# Side-chain changes in a nanobody against Q6MZZ7

The target is the protein with UniProt accession Q6MZZ7.

Target sequence: TFKDETFPAADSSIGQKLLQEKRLSNVIWKRPQDLPGGPPHFILDDISRFDIQQGGAADCWFLAALGSLTQNPQYRQKILMVQSFSHQYAGIFRFRFWQCGQWVEVVIDDRLPVQGDKCLFVRPRHQNQEFWPCLLEKAYAKLLGSYSDLHYGFLEDALVDLTGGVITNIHLHSSPVDLVKAVKTATKAGSLITCATPSGPTDTAQAMENGLVSLHAYTVTGAEQIQYRRGWEEIISLWNPWGWGEAEWRGRWSDGSQEWEETCDPRKSQLHKKREDGEFWMSCQDFQQKFIAMFICSEI

Starting nanobody, numbered sequentially along the chain: QVQLVESGGGLVQPGGSLRLSCAASGFTSYSFRGYTLGWFRQAPGQGLEAVARVTHSGGRFYYADSVKGRFTISRDNSKNTLYLQMNSLRAEDTAVYYCAAHGGFGTYNTDMYDYWGQGTLVTVSS

A model of the two together, with the target as the first chain:
């Protein structure tokens, strides 16, 4: 099986920042076949953002962009290419990223850093069976230099590196924007949409009392006008790349809130799926107040 | 409110070095550590150019192609100060240099930088 000498299964590929912060030593690297959970798959079922679960790297800016990318078949095909752990398998995987005006292929071996039975960074879903997100994160780490180099990057870079597209930057506190129209238009065009909260009381992402995470990037997954009482409200849906079991918004239109019980909108059951999967709704008013930026990455 | 004050500009010969400083004060919501910082410059008769940026964590950097390898951005969170070490200076580096800050993730969007200093002039001339 392939062993990548340019991004080896060694501490140098993790990088000193994470090794020191996490107090890691003698990290074990395993191929997916050597993890518990049965035969590994590159893609199991269909590709979705819910296959992604952020691990020990501070790379929400990349994973939020990736979450949005899963909704665009054209970009998915360019990035994820058909690959498997069975057909012509040699422990080698390939991904494409947009670099300096062209698509560049990044090749990795499939040795992943682990502690015990669990991946140290992005974790595979379906009981250690689905590995495309783990391998893609490794490929991006190789492109940037190490897993430590994934630490709090520039939001636009992930979007451009995945698409080669053009970024529209929206300063949510200073720009007039019709959020529902903007999100629906961008979604129909297949654009990637991410957003970010401002810094909080520390220089790292932290769950806040309202359920949002400070200094954190989210995927924008939808926006709607919804019937509420004697009028309409505008709501926006977001996905947290921390994944299920993470903190979620606790304010208006959050899961289990009075707004969902009181709305008579016929789309209620379609819009409000009570799952702990990192996806939630909030009012557009709260969104503009609590978030600082939204990014729309569109095809040229 | 956040205030930024640049210093260290001046006249220097081509090939020389300067170190610019940006002292930051006036924080109300979060510390200096929570700001993404940058240096920008404007030459006479030209538009604003991003020179270098550093994320709030200090872990990621951006440099304009014209300054890569010659300029180094750094930050000292204990002194609430941003620095720009400029080496191997050229006449084309002549400009007013501005320090700017944004309370969030690193971004290339200049409009997201809500706080700006008054600028310090750097002249590179023989």
């Amino acid at each position: 099986t392939f062993k990548d000498e340019t991004f080896p299964a060694a501490d140098s590929s993790i990088g000193q920042k994470l090794l020191q912060e996490k107090r890691l030593s003698n990290v074990i690297w395993k191929r997916p076949q050597d993890l518990p959970g049965g035969p590994p798959h590159f893609i199991l079922d269909d590709i979705s953002r819910f296959d992604i679960q952020q691990g020990g790297a501070a790379d929400c800016w990349f994973l939020a962009a990736l979450g949005s990318l899963t909704q665009n078949p054209q970009y998915r095909q360019k990035i994820l290419m058909v690959q498997s752990f069975s057909h012509q398998y040699a422990g080698i995987f390939r991904f494409r990223f947009w670099q300096c005006g062209q698509w560049v292929e990044v090749v990795i071996d499939d040795r992943l850093p682990v502690q015990g039975d669990k991946c140290l960074f992005v974790r595979p879903r379906h009981q250690n069976q689905e590995f495309w997100p783990c391998l893609l994160e490794k490929a991006y780490a190789k492109l940037l230099g190490s897993y430590s180099d994934l630490h709090y990057g520039f939001l636009e870079d992930a979007l451009v590196d995945l698409t080669g597209g053009v970024i529209t930057n929206i300063h949510l506190h200073s720009s007039p924007v019709d959020l529902v129209k903007a999100v629906k238009t961008a979604t129909k065009a297949g654009s990637l949409i991410t957003c970010a909260t401002p810094s909080g009381p520390t220089d790292t992402a932290q769950a806040m009392e309202n359920g949002l995470v400070s200094l954190h990037a989210y995927t924008v997954t939808g926006a709607e006008q919804i019937q509420y009482r004697r009028g309409w409200e505008e709501i926006i849906s977001l996905w947290n790349p921390w994944g299920w079991g993470e903190a979620e918004w606790r304010g208006r239109w959050s899961d289990g809130s009075q707004e969902w019980e009181e709305t008579c909108d016929p789309r209620k059951s379609q819009l409000h799926k009570k799952r702990e999967d990192g996806e939630f709704w909030m009012s557009c008013q709260d969104f503009q107040q609590k978030f600082i930026a939204m990014f729309i990455c569109s095809e040229i | 409110q956040v205030q930024l004050v640049e210093s260290g500009g001046g006249l220097v010969q081509p090939g020389g070095s300067l170190r610019l400083s940006c002292a930051a004060s006036g924080f109300t919501s979060y510390s200096f550590r929570g700001y993404t910082l940058g240096w920008f410059r404007q030459a006479p008769g030209q538009g604003l150019e991003a020179v270098a940026r550093v994320t709030h964590s200090g872990g990621r950097f951006y440099y304009a192609d014209s300054v890569k390898g010659r300029f180094t951005i750094s930050r000292d969170n204990s002194k609430n100060t941003l620095y720009l070490q400029m080496n191997s200076l050229r006449a084309e580096d002549t400009a007013v240099y501005y320090c700017a800050a944004h309370g969030g993730f690193g971004t290339y969007n200049t409009d997201m930088y809500d706080y700006w200093g008054q600028g310090t002039l750097v002249t590179v001339s023989s």

All structures and outcomes described here are computational predictions, assessed at the binding interface rather than measured.

## Serine 57 to lysine

Changing the binder's serine 57 to lysine, in CDR2, leaves the ranking about the same. Ser57 only grazes target His151 and Tyr152, whereas lysine forms a salt bridge with target Glu21 and lies against Tyr152 and Asp203. The binder's CDR1 also gains contacts. The cost of ordering and desolvating a flexible, charged side chain may offset these additions. The starting design remains the template, the best design so far and the basis for the next variant.

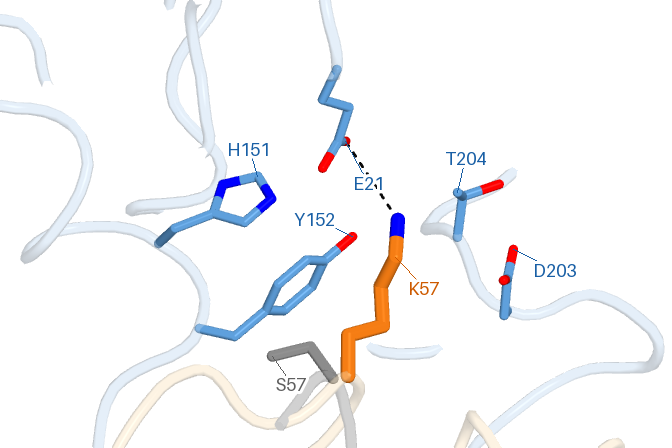
Serine 57 to lysine, with the old side chain in gray, the new one in orange and target residues, including Glu21, Tyr152 and Asp203, in blue. Dashes in these pictures mark polar contacts in a single prediction; the discussion ignores those that don't recur across predictions.

## Glycine 103 to alanine

With glycine 103 changed to alanine in CDR3, the modelled interface improves. Glycine makes only marginal contact with target Pro198, Ser199 and Ile292, while alanine forms a backbone-to-backbone hydrogen bond with Ser199. Binder Arg33 also gains a salt bridge with target Asp203. Since the new hydrogen bond uses the main chain, the methyl group probably acts by favoring a suitable loop conformation. This variant becomes the template.

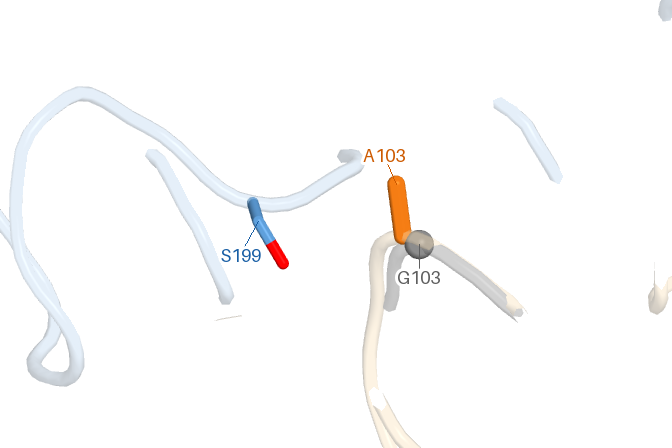
Glycine 103 to alanine, beside target Ser199.

## Threonine 107 to methionine

The variant that takes threonine 107 to methionine, also in CDR3, ranks far worse. Thr107 hydrogen-bonds to target Glu156, and with methionine the nanobody cannot be placed reliably on the target. Losing the hydroxyl and adding a longer nonpolar chain beside a carboxylate are both plausible causes. The template keeps threonine.

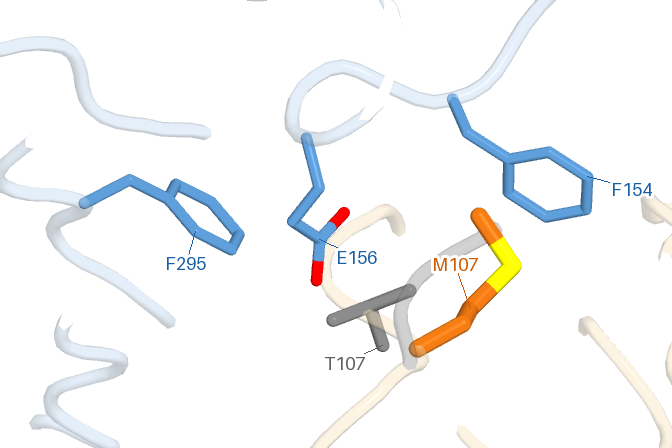
Threonine 107 to methionine, with target Phe154, Glu156 and Phe295.

## Serine 31 to phenylalanine

In CDR1, changing serine 31 to phenylalanine gives a much poorer predicted binder. Ser31 has no persistent target contact, and the variant yields no trustworthy arrangement of the complex, so contacts do not explain the result. The large ring may crowd the loop or the nearby target surface. The change is discarded.

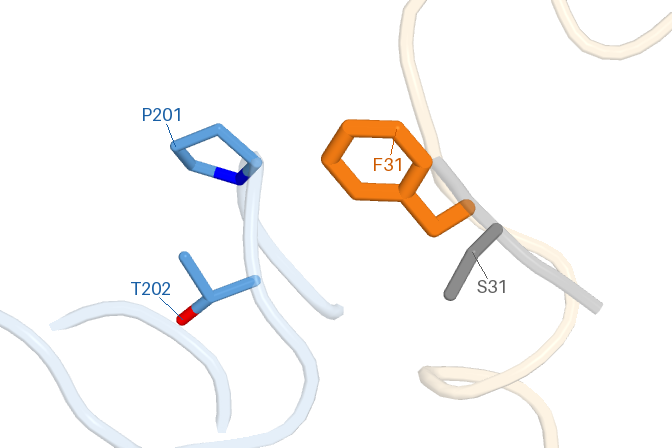
Serine 31 to phenylalanine, near target Pro201 and Thr202.

## Serine 31 to proline

Changing serine 31 to proline comes out about level with the template in the prediction. Proline rests against target Pro201, and the backbone of binder Ser57 gains a hydrogen bond to target Lys17. However, binder Arg33 loses its salt bridge and CDR3 gives up some packing, so gains and losses may cancel. The position appears to tolerate a compact residue, but Ser31 stays.

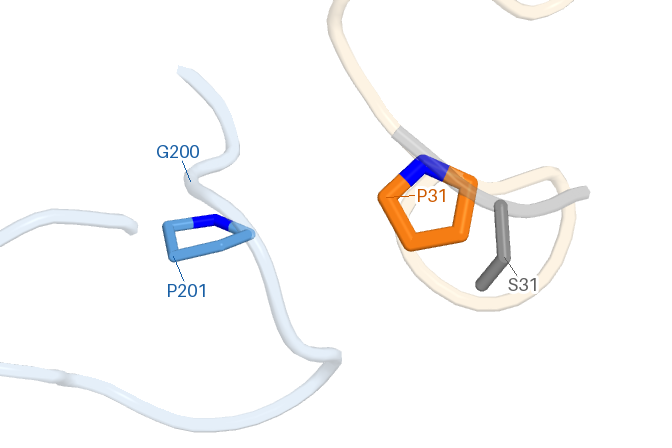
Serine 31 to proline, near target Gly200 and Pro201.

## Histidine 56 to isoleucine

The change of histidine 56 to isoleucine in CDR2 is predicted to strengthen binding slightly. Histidine touches target Tyr152, Asp203 and Leu215, of which isoleucine retains Tyr152 and Leu215. An aliphatic side chain may suit these largely nonpolar partners better than a polar imidazole does. Ile56 is carried forward.

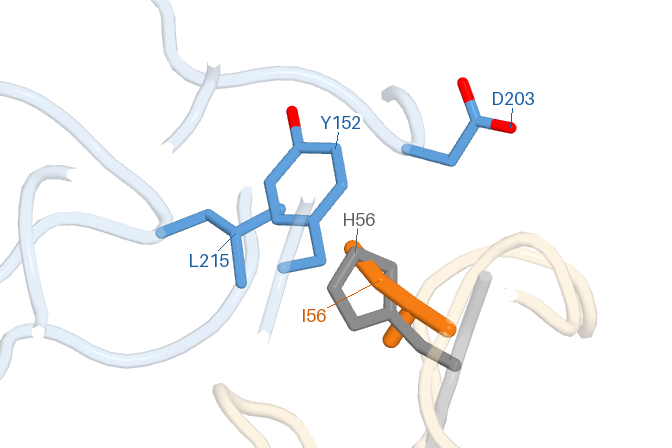
Histidine 56 to isoleucine, with target Tyr152, Asp203 and Leu215.

## Glycine 34 to valine

The modelled interface deteriorates on changing glycine 34 to valine in CDR1. Valine preserves glycine's backbone hydrogen bond to target Ser199 and adds packing against Ser199, Thr202 and Asp203. Other contacts rearrange: binder Tyr30 shifts from target Ser199 to Pro201, and binder His102 leaves target Ile292. The branched side chain may win its contacts by displacing its neighbors. The template is unchanged.

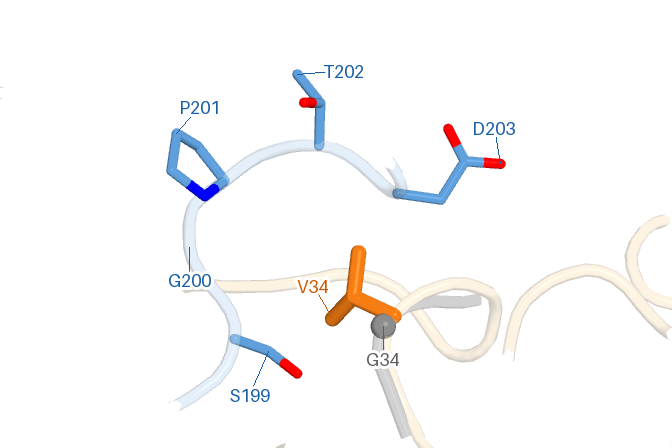
Glycine 34 to valine, along the target loop from Ser199 to Asp203.

## Glycine 34 to threonine

Changing glycine 34 to threonine also ranks worse than the template. Threonine contacts target Asp203 but lacks the backbone hydrogen bond to Ser199. Binder Tyr30 and His102 respond as they do with valine, and binder Arg33 approaches the like charge of target Lys17. Since polar and nonpolar branched residues both fall behind, size or backbone geometry is the likely difficulty. Gly34 is retained.

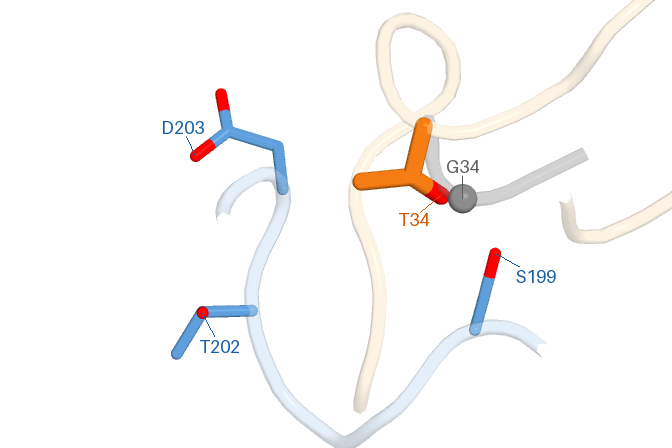
Glycine 34 to threonine, with target Ser199, Thr202 and Asp203.

## Aspartate 114 to serine

Taking aspartate 114 to serine in CDR3 produces a better predicted binder. Aspartate lies against target His171 and hydrogen-bonds to it, whereas serine makes no lasting contact with the target. The contacts therefore do not account for the gain, although the carboxylate may cost more to desolvate than its hydrogen bond repays. Ser114 enters the template.

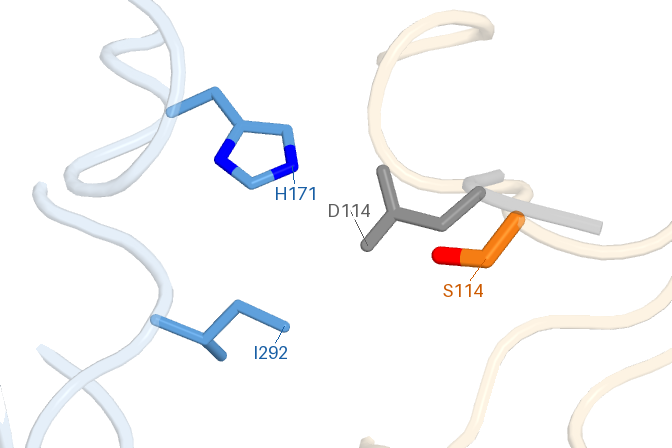
Aspartate 114 to serine, with target His171 and Ile292.

## Arginine 53 to alanine

In CDR2, changing arginine 53 to alanine is predicted to weaken binding greatly. Arg53 lies against target Phe154, and the alanine variant has no dependable binding geometry. Arginine offers an aromatic ring both a long chain and a flat, charged end, which a methyl group presumably cannot replace. The template keeps arginine.

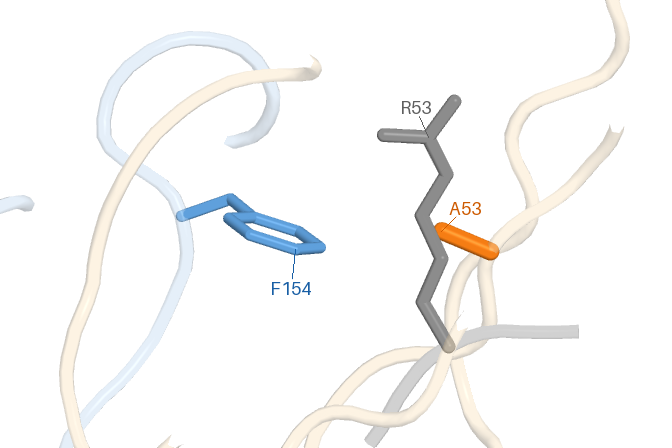
Arginine 53 to alanine, beside target Phe154.

## Threonine 55 to serine

The variant changing threonine 55 to serine in CDR2 comes out behind in the prediction. Threonine fits against target Gly153 and Phe154, while serine only brushes Tyr152 and Phe154. Both carry a hydroxyl, which suggests that threonine's methyl group supplies useful packing. Contacts gained by binder Arg60 and Phe105 apparently do not compensate, and Thr55 stays.

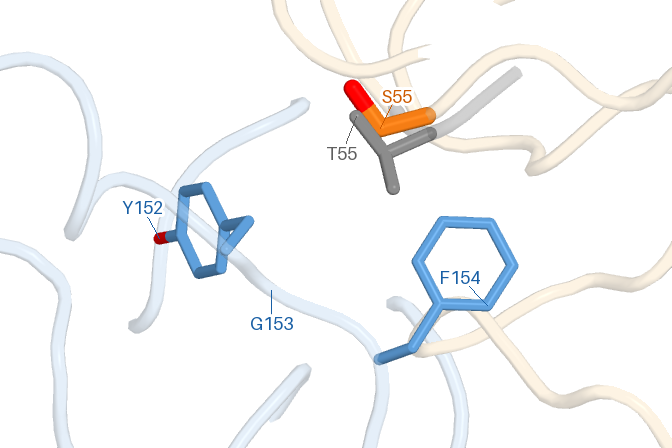
Threonine 55 to serine, with target Tyr152, Gly153 and Phe154.

## Arginine 53 to threonine

Changing arginine 53 to threonine gives a poorer predicted binder. Like arginine, threonine touches target Phe154, but binder Tyr108 loses its packing against target Asp157, and binder Met112 parts from target Ala293. A shorter side chain may reach the ring only if the nanobody settles differently. The change is not kept.

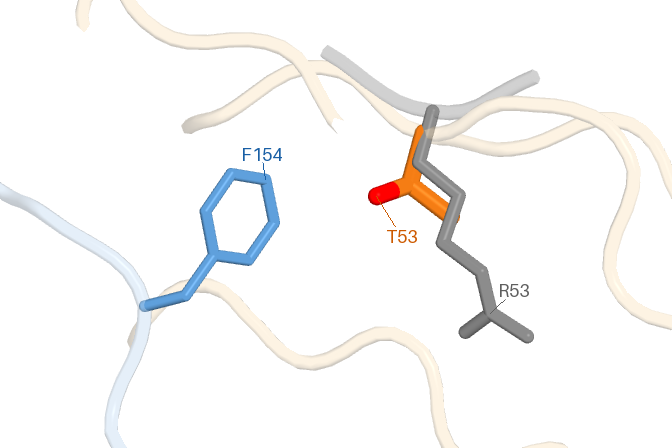
Arginine 53 to threonine, beside target Phe154.

## Arginine 53 to serine

With arginine 53 changed to serine, the modelled interface again deteriorates. Contact with target Phe154 persists, but binder Arg33 loses its packing and salt bridge with target Asp203. As in the threonine variant, binder Arg60 trades target Phe154 for Asp149. Alanine, threonine and serine all trail arginine, suggesting that its reach or charge matters beyond simply touching the ring. Arg53 remains.

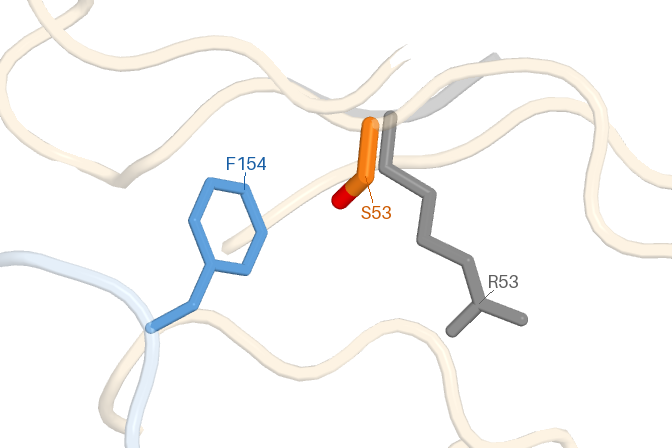
Arginine 53 to serine, beside target Phe154.

## Phenylalanine 105 to methionine

The change of phenylalanine 105 to methionine in CDR3 comes out slightly ahead in the prediction. Phenylalanine sits among target Cys60, Trp61, Tyr152, Leu155, Leu215 and His216. Methionine gives up Trp61, keeps the others and adds Ala217. Its flexible chain may conform a little better to this mostly hydrophobic pocket than a rigid ring does. Met105 joins the template.

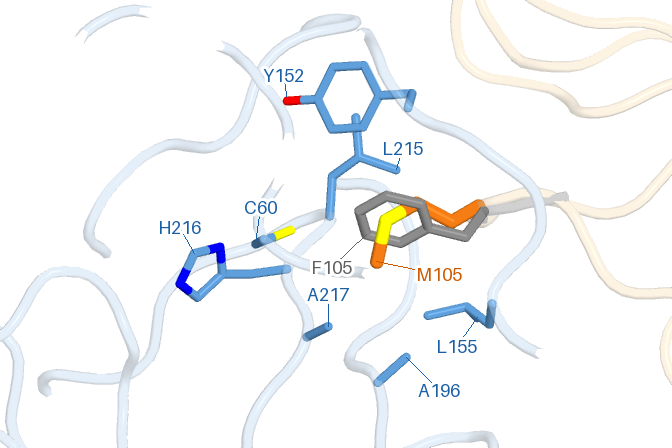
Phenylalanine 105 to methionine, among target residues including Cys60, Tyr152, Leu155, Leu215, His216 and Ala217.

## The resulting design and the target's preferences

The best design overall combines glycine 103 to alanine, histidine 56 to isoleucine, aspartate 114 to serine and phenylalanine 105 to methionine. It ranks far better than the starting design, and its interface is predicted with moderate confidence.

Final sequence: QVQLVESGGGLVQPGGSLRLSCAASGFTSYSFRGYTLGWFRQAPGQGLEAVARVTISGGRFYYADSVKGRFTISRDNSKNTLYLQMNSLRAEDTAVYYCAAHAGMGTYNTDMYSYWGQGTLVTVSS

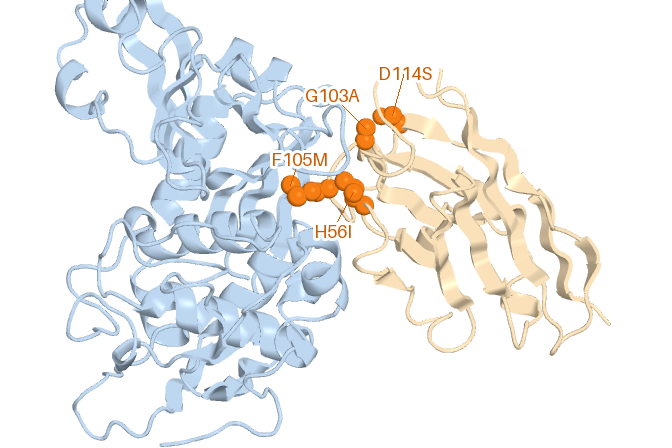
The whole final complex, with the target in pale blue, the binder in pale orange and the side chains that differ from the start as orange spheres.

In the model, CDR3 carries much of the interface. The predictions favor a hydrophobic residue at binder position 105, with methionine narrowly preferred, alanine at 103 beside target Ser199, and threonine at 107 to hydrogen-bond with target Glu156. Binder Gly106 and Tyr108 also engage the target stretch from Phe154 to Asp157, although no variant tests them. At binder position 114, neutral serine is preferred to aspartate.

In CDR2, the predictions favor long Arg53 and methyl-bearing Thr55 against target Phe154, and mildly prefer nonpolar Ile56 beside target Leu215. In CDR1 they favor Gly34, whose backbone bonds to target Ser199. They disfavor shortening binder residues 53 or 55, branching at 34, a bulky aromatic ring at 31 and methionine at 107. Extra contacts alone are a poor guide to predicted binding, particularly when they displace existing ones.